The site on Rpo11, a subunit of DNA-directed RNA polymerase, is largely helical and rich in leucine and isoleucine, with charged and amide side chains scattered among them. A binder has to cover that nonpolar surface while leaving the polar groups with partners or access to water. Nothing here has been assayed: the structures and all effects on binding are model predictions.

Target sequence: MNRTMNIEIIKSDKNEMELKLDNLTIAEILRVYLNNQGIKFAAWRKEHPDKPIIFRVESSGKTVKKAINEAINLMKKDCDSLLKVLK

Starting binder: SELSLEDFLFLYDALNLKTPEDLKEFAKKYGGSPEEVFAIKAAAFKATRNREIFEDAKKQFRKIVKEAGLKEEEKKLEKLFDKVEKEVEKQ

This is the structural model for those sequences.
Amino acid sequence: MNRTMNIEIIKSDKNEMELKLDNLTIAEILRVYLNNQGIKFAAWRKEHPDKPIIFRVESSGKTVKKAINEAINLMKKDCDSLLKVLK
Amino acid sequence: SELSLEDFLFLYDALNLKTPEDLKEFAKKYGGSPEEVFAIKAAAFKATRNREIFEDAKKQFRKIVKEAGLKEEEKKLEKLFDKVEKEVEKQ
């Protein structure tokens, strides 16, 4: 069973990052949350079904790392709101 | 400012979760619950409006809940499925 997280940072700079991802849902989530926050550029491509997704982020002002952390925190906030519905 | 890999890994593993064995490993690794996994998948559906993601998540989660014998959670989860679907359809 393949359990290891398959996120590989290919490039990392202050305002630029490329990631390899193995899950389309995660790529689409990250794209949506980043673009809703007004990121300069966030998109992914999957050239072959057998190969990882390449996700590219470019930022201005804030760093890419900060932008990704903010996107993750917003998703966690949305998840917490849904958890309240279950309780 | 450091990238928060722990939070990213938590979300990543929840979204990749497909089997009851995955649920056991998720709980061991993060202390996470089936409800958290479903909430993460439902948030993904709301954010992406990708019905394939949601239908797959519902199918897999119903299987996990039944195999784990979580009948009361099953009822709560079906109500949440309906609420999330209605919210997305209104948008």

The starting binder meets the target mainly through helices 1 and 3, with help from its N-terminal loop and helix 5. It is the first reference, and any trial that improves on the reference replaces it.

## Trial 1

A to P at position 43, in helix 3, brings a large predicted loss. The alanine only grazes target C79 and L82, yet with proline no reliable complex emerges. Proline lacks a backbone NH and probably distorts this interface helix. The reference stands.

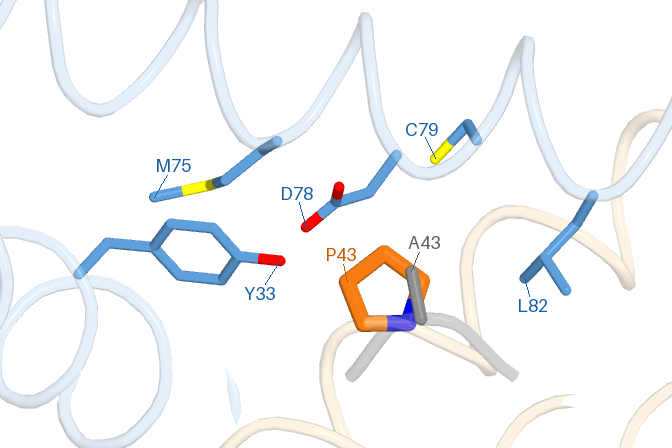
A to P at position 43 near target Y33, C79 and L82, with the old side chain gray, the new one orange and target residues blue. Dashes in these pictures mark polar contacts in a single prediction; the description keeps to bonds found in a majority of the models.

## Trial 2

With L to I at position 11, in helix 1, predicted affinity rises sharply. Both isomers rest against target M75. Elsewhere, binder F8, F38 and A39 pick up target M5, L86 and L82 respectively, while binder Y12 and T48 give up some packing. Moving the branch nearer the backbone may seat the helices better, though the local contact does not explain so large a gain. I11 is carried forward.

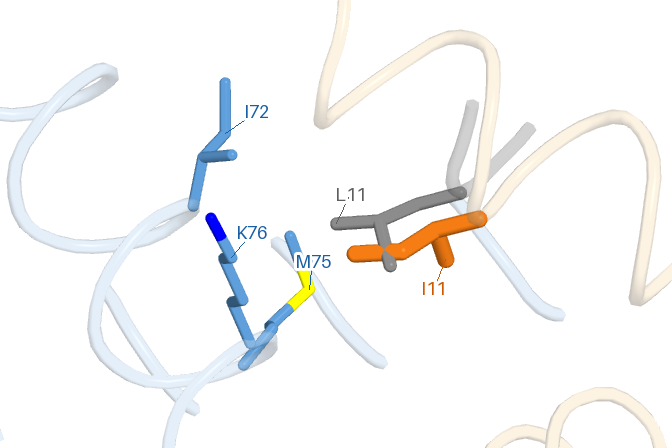
L to I at position 11, beside target I72, M75 and K76.

## Trial 3

L to Y at position 5 and L to I at position 80 leave predicted affinity about level. In helix 1, the tyrosine reaches target I7 where leucine had no lasting partner. In helix 5, isoleucine keeps the contact with target L86. The added contact brings no net benefit, and neither change is kept.

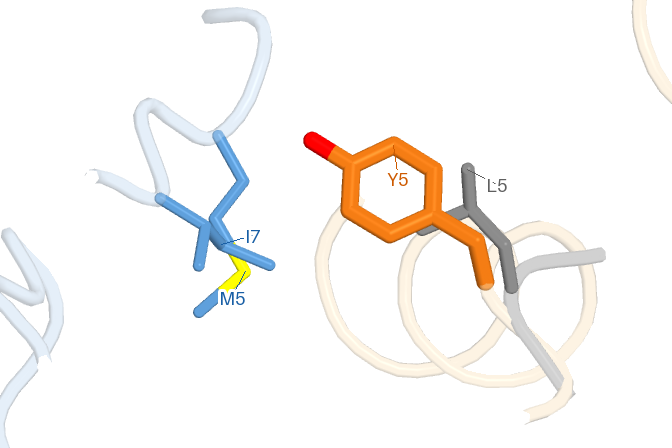
L to Y at position 5, with target M5 and I7.

## Trial 4

This trial combines A to F at position 39, K to L at position 83 and V to I at position 84. Predicted affinity is far lower. In the reference, A39 of helix 3 nestles against target L82 and L83, while the two helix 5 residues cover target V85 and L86. The variant has no dependable placement. Crowding by the phenyl ring is plausible but cannot be separated from the other changes. All are dropped.

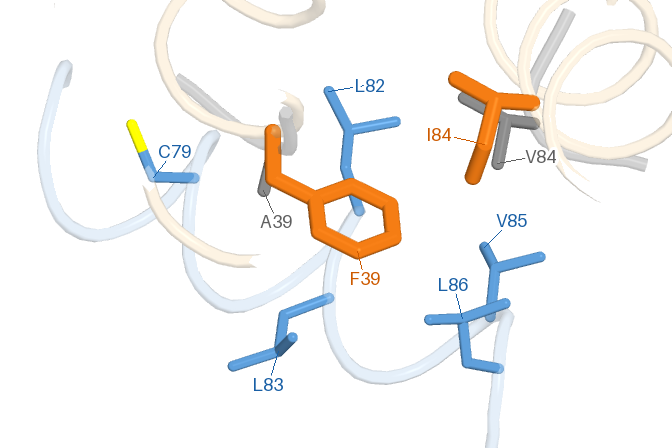
A to F at position 39 and V to I at position 84, near target L82, L83, V85 and L86.

## Trial 5

F to N at position 8 and I to V at position 11, both in helix 1, give a predicted loss. Binder F8 spreads across target M5, I7, I26 and I72; asparagine trades that for a hydrogen bond to target K76, which loses its salt bridge with binder D7. The shorter valine hardly reaches target M75. The new polar bond probably cannot repay the lost nonpolar burial. The reference holds.

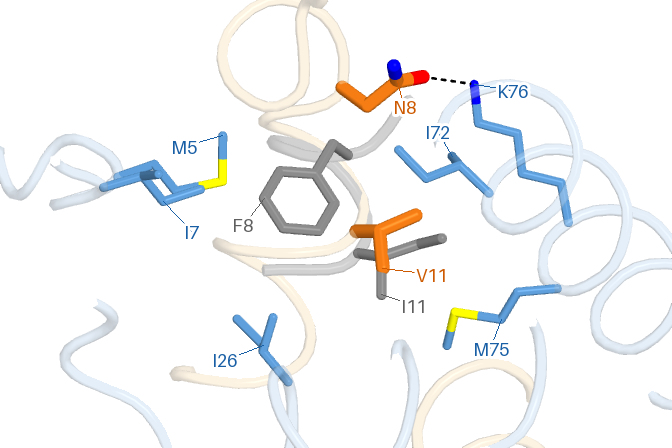
F to N at position 8 and I to V at position 11, among target I7, I26, I72, M75 and K76.

## Trial 6

After E to T at position 36, in helix 3, predicted affinity is essentially unchanged. Threonine mostly gives up the glutamate's packing against target L83. Binder A43 gains target M75, while hydrogen bonds to target D22 and N23 lapse. These shifts may be minor or may cancel. E36 stays.

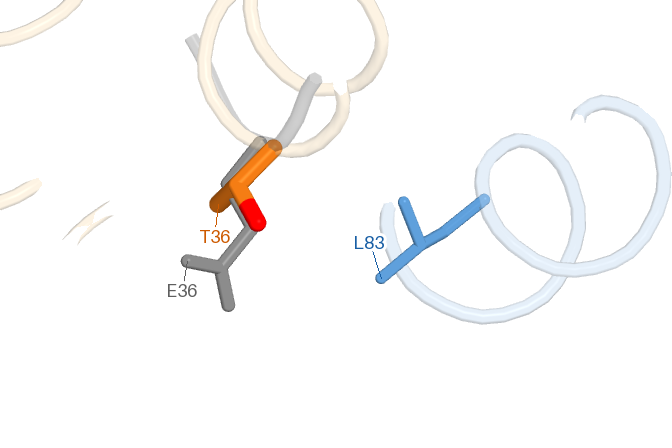
E to T at position 36, next to target L83.

## Trial 7

The variant with L to T at position 3 and A to H at position 42 is far inferior by the score. Binder L3, in the N-terminal loop, lies against target K65 and I68, and A42, in helix 3, just brushes target L82. No convincing bound arrangement remains. Either a weakened loop anchor or the added bulk could be responsible, and both changes are discarded.

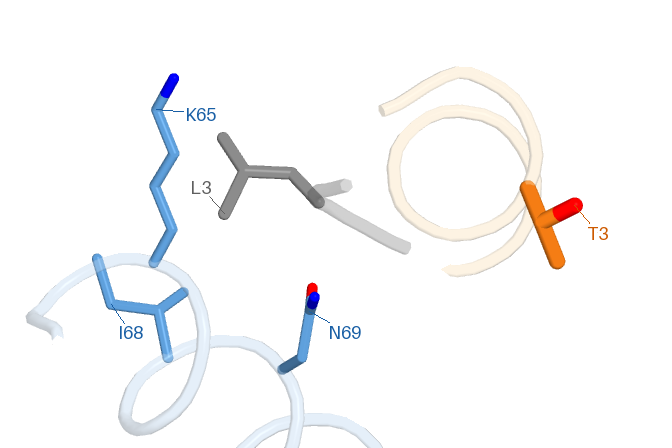
L to T at position 3, with the variant overlaid on the reference pose near target K65, I68 and N69.

## Trial 8

S to N at position 4, in the N-terminal loop, yields a predicted gain. The backbone hydrogen bond to target N69 persists, while binder E2 gains a salt bridge to target K65 and binder L3 reaches target M17. Asparagine may favor a loop shape that positions its neighbors better. N4 joins the reference.

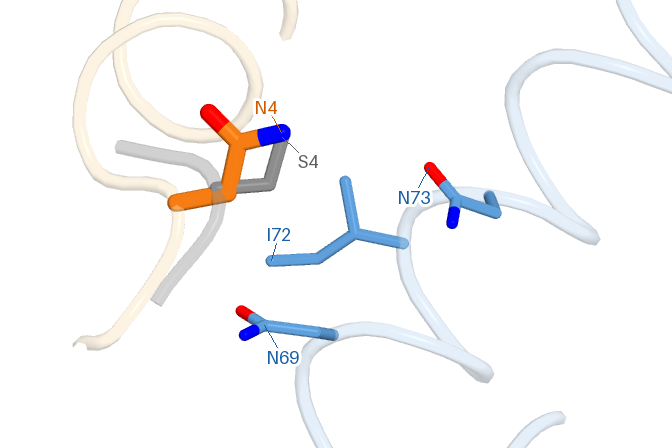
S to N at position 4, beside target N69, I72 and N73.

## Trial 9

Predicted affinity falls steeply with L to V at position 9 and K to Y at position 46. In helix 1, valine still touches target M5. In helix 3, tyrosine finds no regular partner and forfeits the lysine's salt bridge to target D78. That lost charge pair is a likely cost, although valine's weaker helix preference could contribute. Neither change is retained.

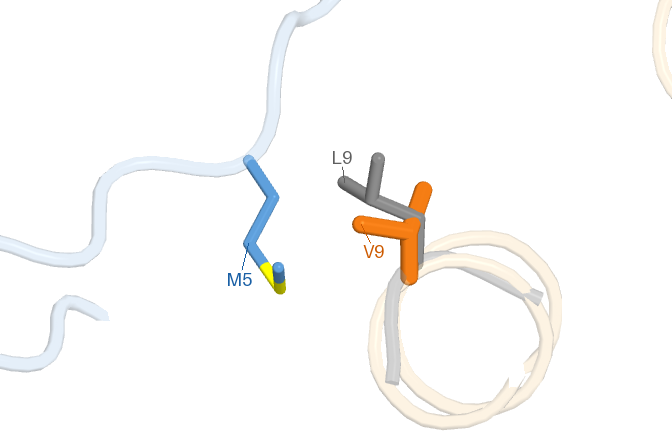
L to V at position 9, against target M5.

## Trial 10

L to F at position 9, K to E at position 83 and E to D at position 87 produce a large predicted loss. The phenylalanine extends from target M5 to N6 and I7, but helix 5 loosens: E83 scarcely meets target V85, and D87 leaves target L82 and V85. The salt bridge from binder K46 to target D78 also goes. The methylene groups of the longer charged residues probably provide useful packing. The reference stands.

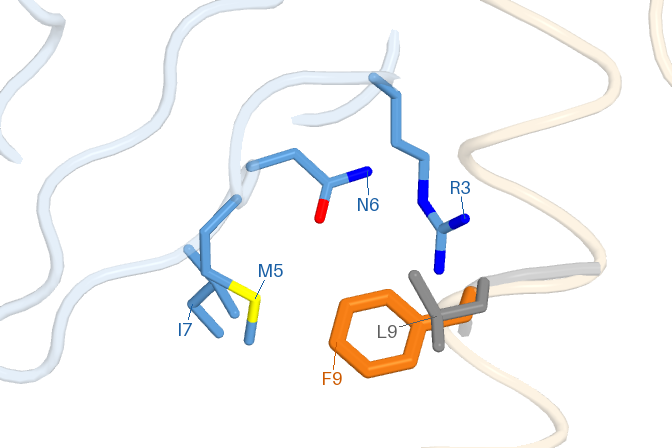
L to F at position 9, with target M5, N6 and I7.

## Trial 11

With Y to N at position 12 and L to N at position 80, predicted affinity is higher. In helix 1, N12 gives up target M5 but keeps the hydrogen bond to target D22 and the packing on target I26, which binder I11 now reaches too. In helix 5, N80 largely withdraws from target L86. A compact amide may suit the polar edge near position 12, but the credit cannot be divided. Both changes carry forward.

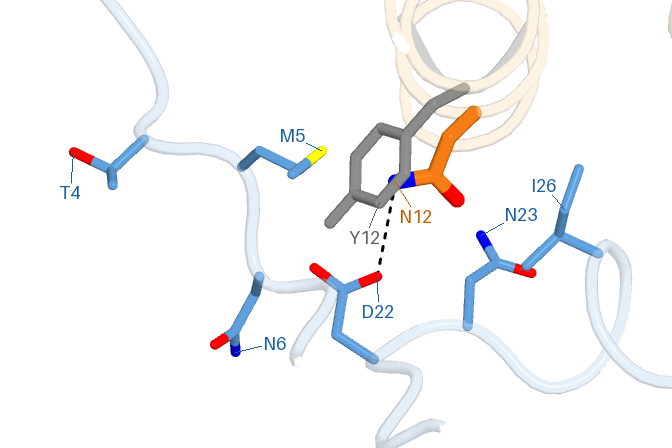
Y to N at position 12, near target M5, D22, N23 and I26.

## Trial 12

A to K at position 42, in helix 3, makes predicted affinity fall sharply. Lysine packs against target L82 more than alanine did, but binder A39 loses that same leucine, binder A43 loses target C79, and the salt bridge to target D78 breaks. Together with the histidine in trial 7, this suggests that bulk here pushes the helix away. A42 stays.

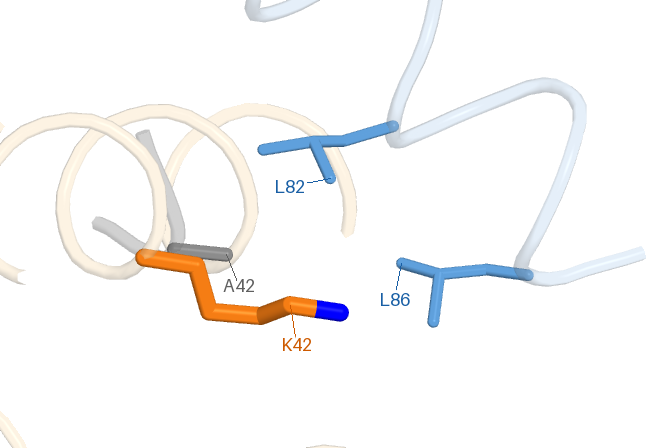
A to K at position 42, beside target L82 and L86.

## Trial 13

N to Q at position 4 and I to E at position 11 leave the design far inferior by the score. The binder shifts, losing the loop's backbone bond to target N69 and the packing of position 11 on target I26 and M75. Binder D7 and F8 also lose target K76 and I26, respectively. A carboxylate probably suits this nonpolar patch poorly, though the glutamine may share responsibility. Both are dropped.

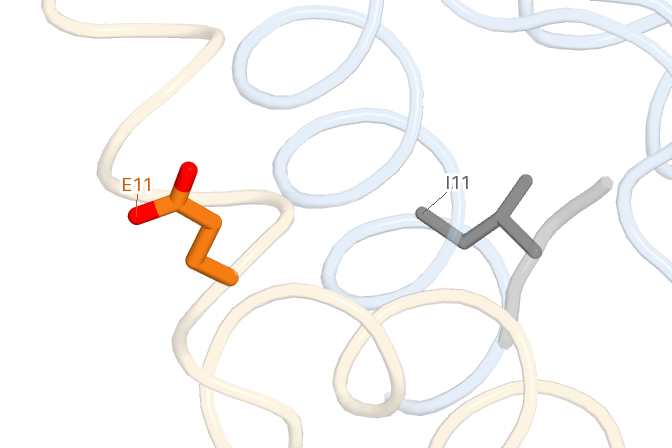
I to E at position 11, with the old binder overlaid on the new pose and no target residue close enough to draw.

## Trial 14

Predicted affinity is lower after E to G at position 21 and E to V at position 87. Position 21, in helix 2, has no persistent target partner either way, and V87, in helix 5, still meets target L82 and V85. The contacts do not explain the loss; both new residues may destabilize their helices. The reference is unchanged.

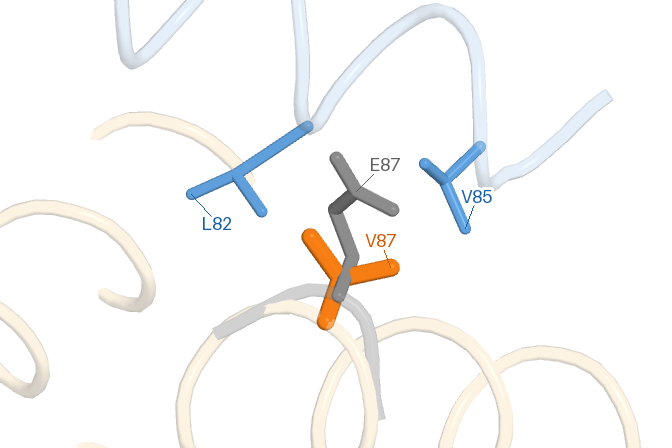
E to V at position 87, against target L82 and V85.

## Trial 15

A to I at position 44, T to S at position 48 and E to N at position 87 bring a large predicted loss. In helix 3, I44 adds target T25 to the existing contact with target I29, while S48 leaves target E28 and only skims V32. In helix 5, N87 holds target V85 but loses L82. Crowding at 44 or thinner packing at the other two positions could be the cause. None is kept.

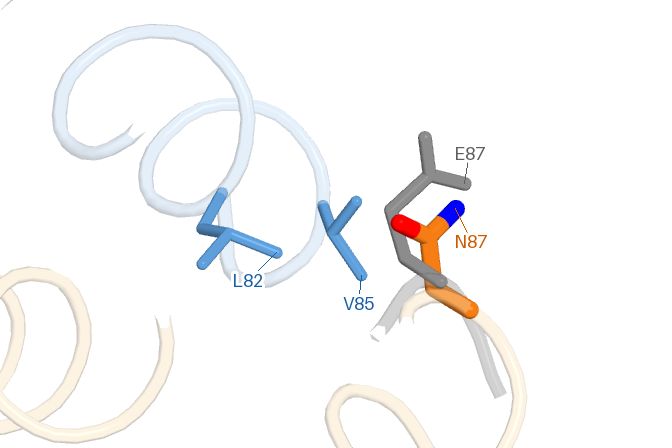
E to N at position 87, near target L82 and V85.

## Trial 16

With L to V at position 17, A to V at position 39 and A to M at position 43, predicted affinity rises. The loop residue at 17 loses a faint touch on target R3. In helix 3, V39 keeps target L82 and L83, and M43 reaches beyond target C79 to I29 and Y33. Flexible, helix-friendly methionine plausibly fills space that alanine left open, although its effect is not isolated. All three enter the reference.

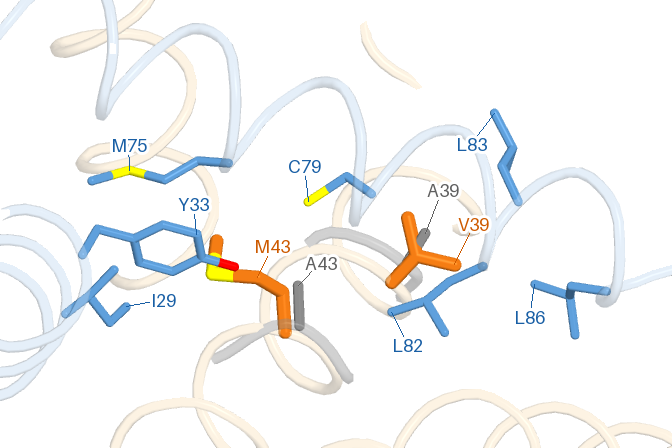
A to M at position 43 and A to V at position 39, among target I29, Y33, C79, L82 and L83.

## Trial 17

I to M at position 40 and T to L at position 48, both in helix 3, give a predicted loss. M40 retains target C79, and L48 adds target I29 to its contact with target E28. Elsewhere, binder F38 and A47 lose target L86 and V32, and the salt bridge to target K65 disappears. The new shapes may unsettle the surrounding fit. Neither is kept.

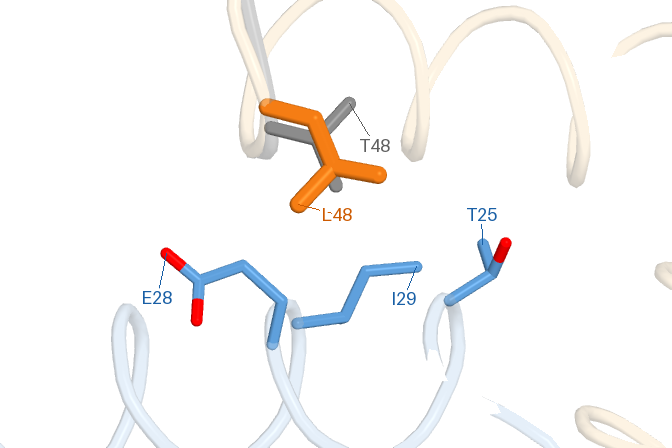
T to L at position 48, beside target T25, E28 and I29.

## What the predictions favor

The best design comes from trial 16. It carries N4, I11, N12, V17, V39, M43 and N80, has a confidently modelled interface, and is far superior to the start by the score.

Final binder: SELNLEDFLFINDALNVKTPEDLKEFAKKYGGSPEEVFVIKAMAFKATRNREIFEDAKKQFRKIVKEAGLKEEEKKLEKNFDKVEKEVEKQ

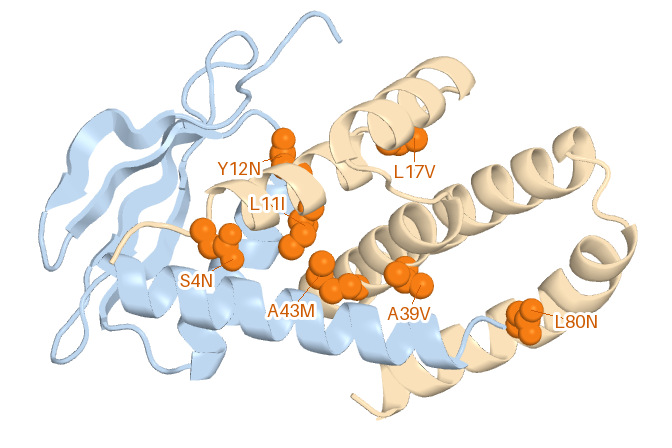
The final complex, with the target pale blue, the binder pale orange and side chains that differ from the start as orange spheres.

The predictions favor a nonpolar core built from two helices. In binder helix 1, aromatic F8 covers target I7, L21, I26, L30 and I72, and branched I11 meets target M75. In helix 3, modest V39 fits target L82 and L83, while the longer M43 spans target I29, Y33 and C79.

Around that core, the favored design pairs binder E2, D7 and K46 with target K65, K76 and D78. Asparagine at 4 supports the loop's backbone bond to target N69, and the binder amides at 12 and 16 bond to target N23. Long side chains at binder positions 83 and 87 cover target V85, with E87 also reaching L82.

The clearest things to avoid are proline at binder position 43 and a bulky residue at 42. Combined changes also argue, less directly, against polar residues at 8 or 11, a ring at 39, and replacing K46 or E87. An extra contact often brings no predicted gain when the neighboring contacts give way.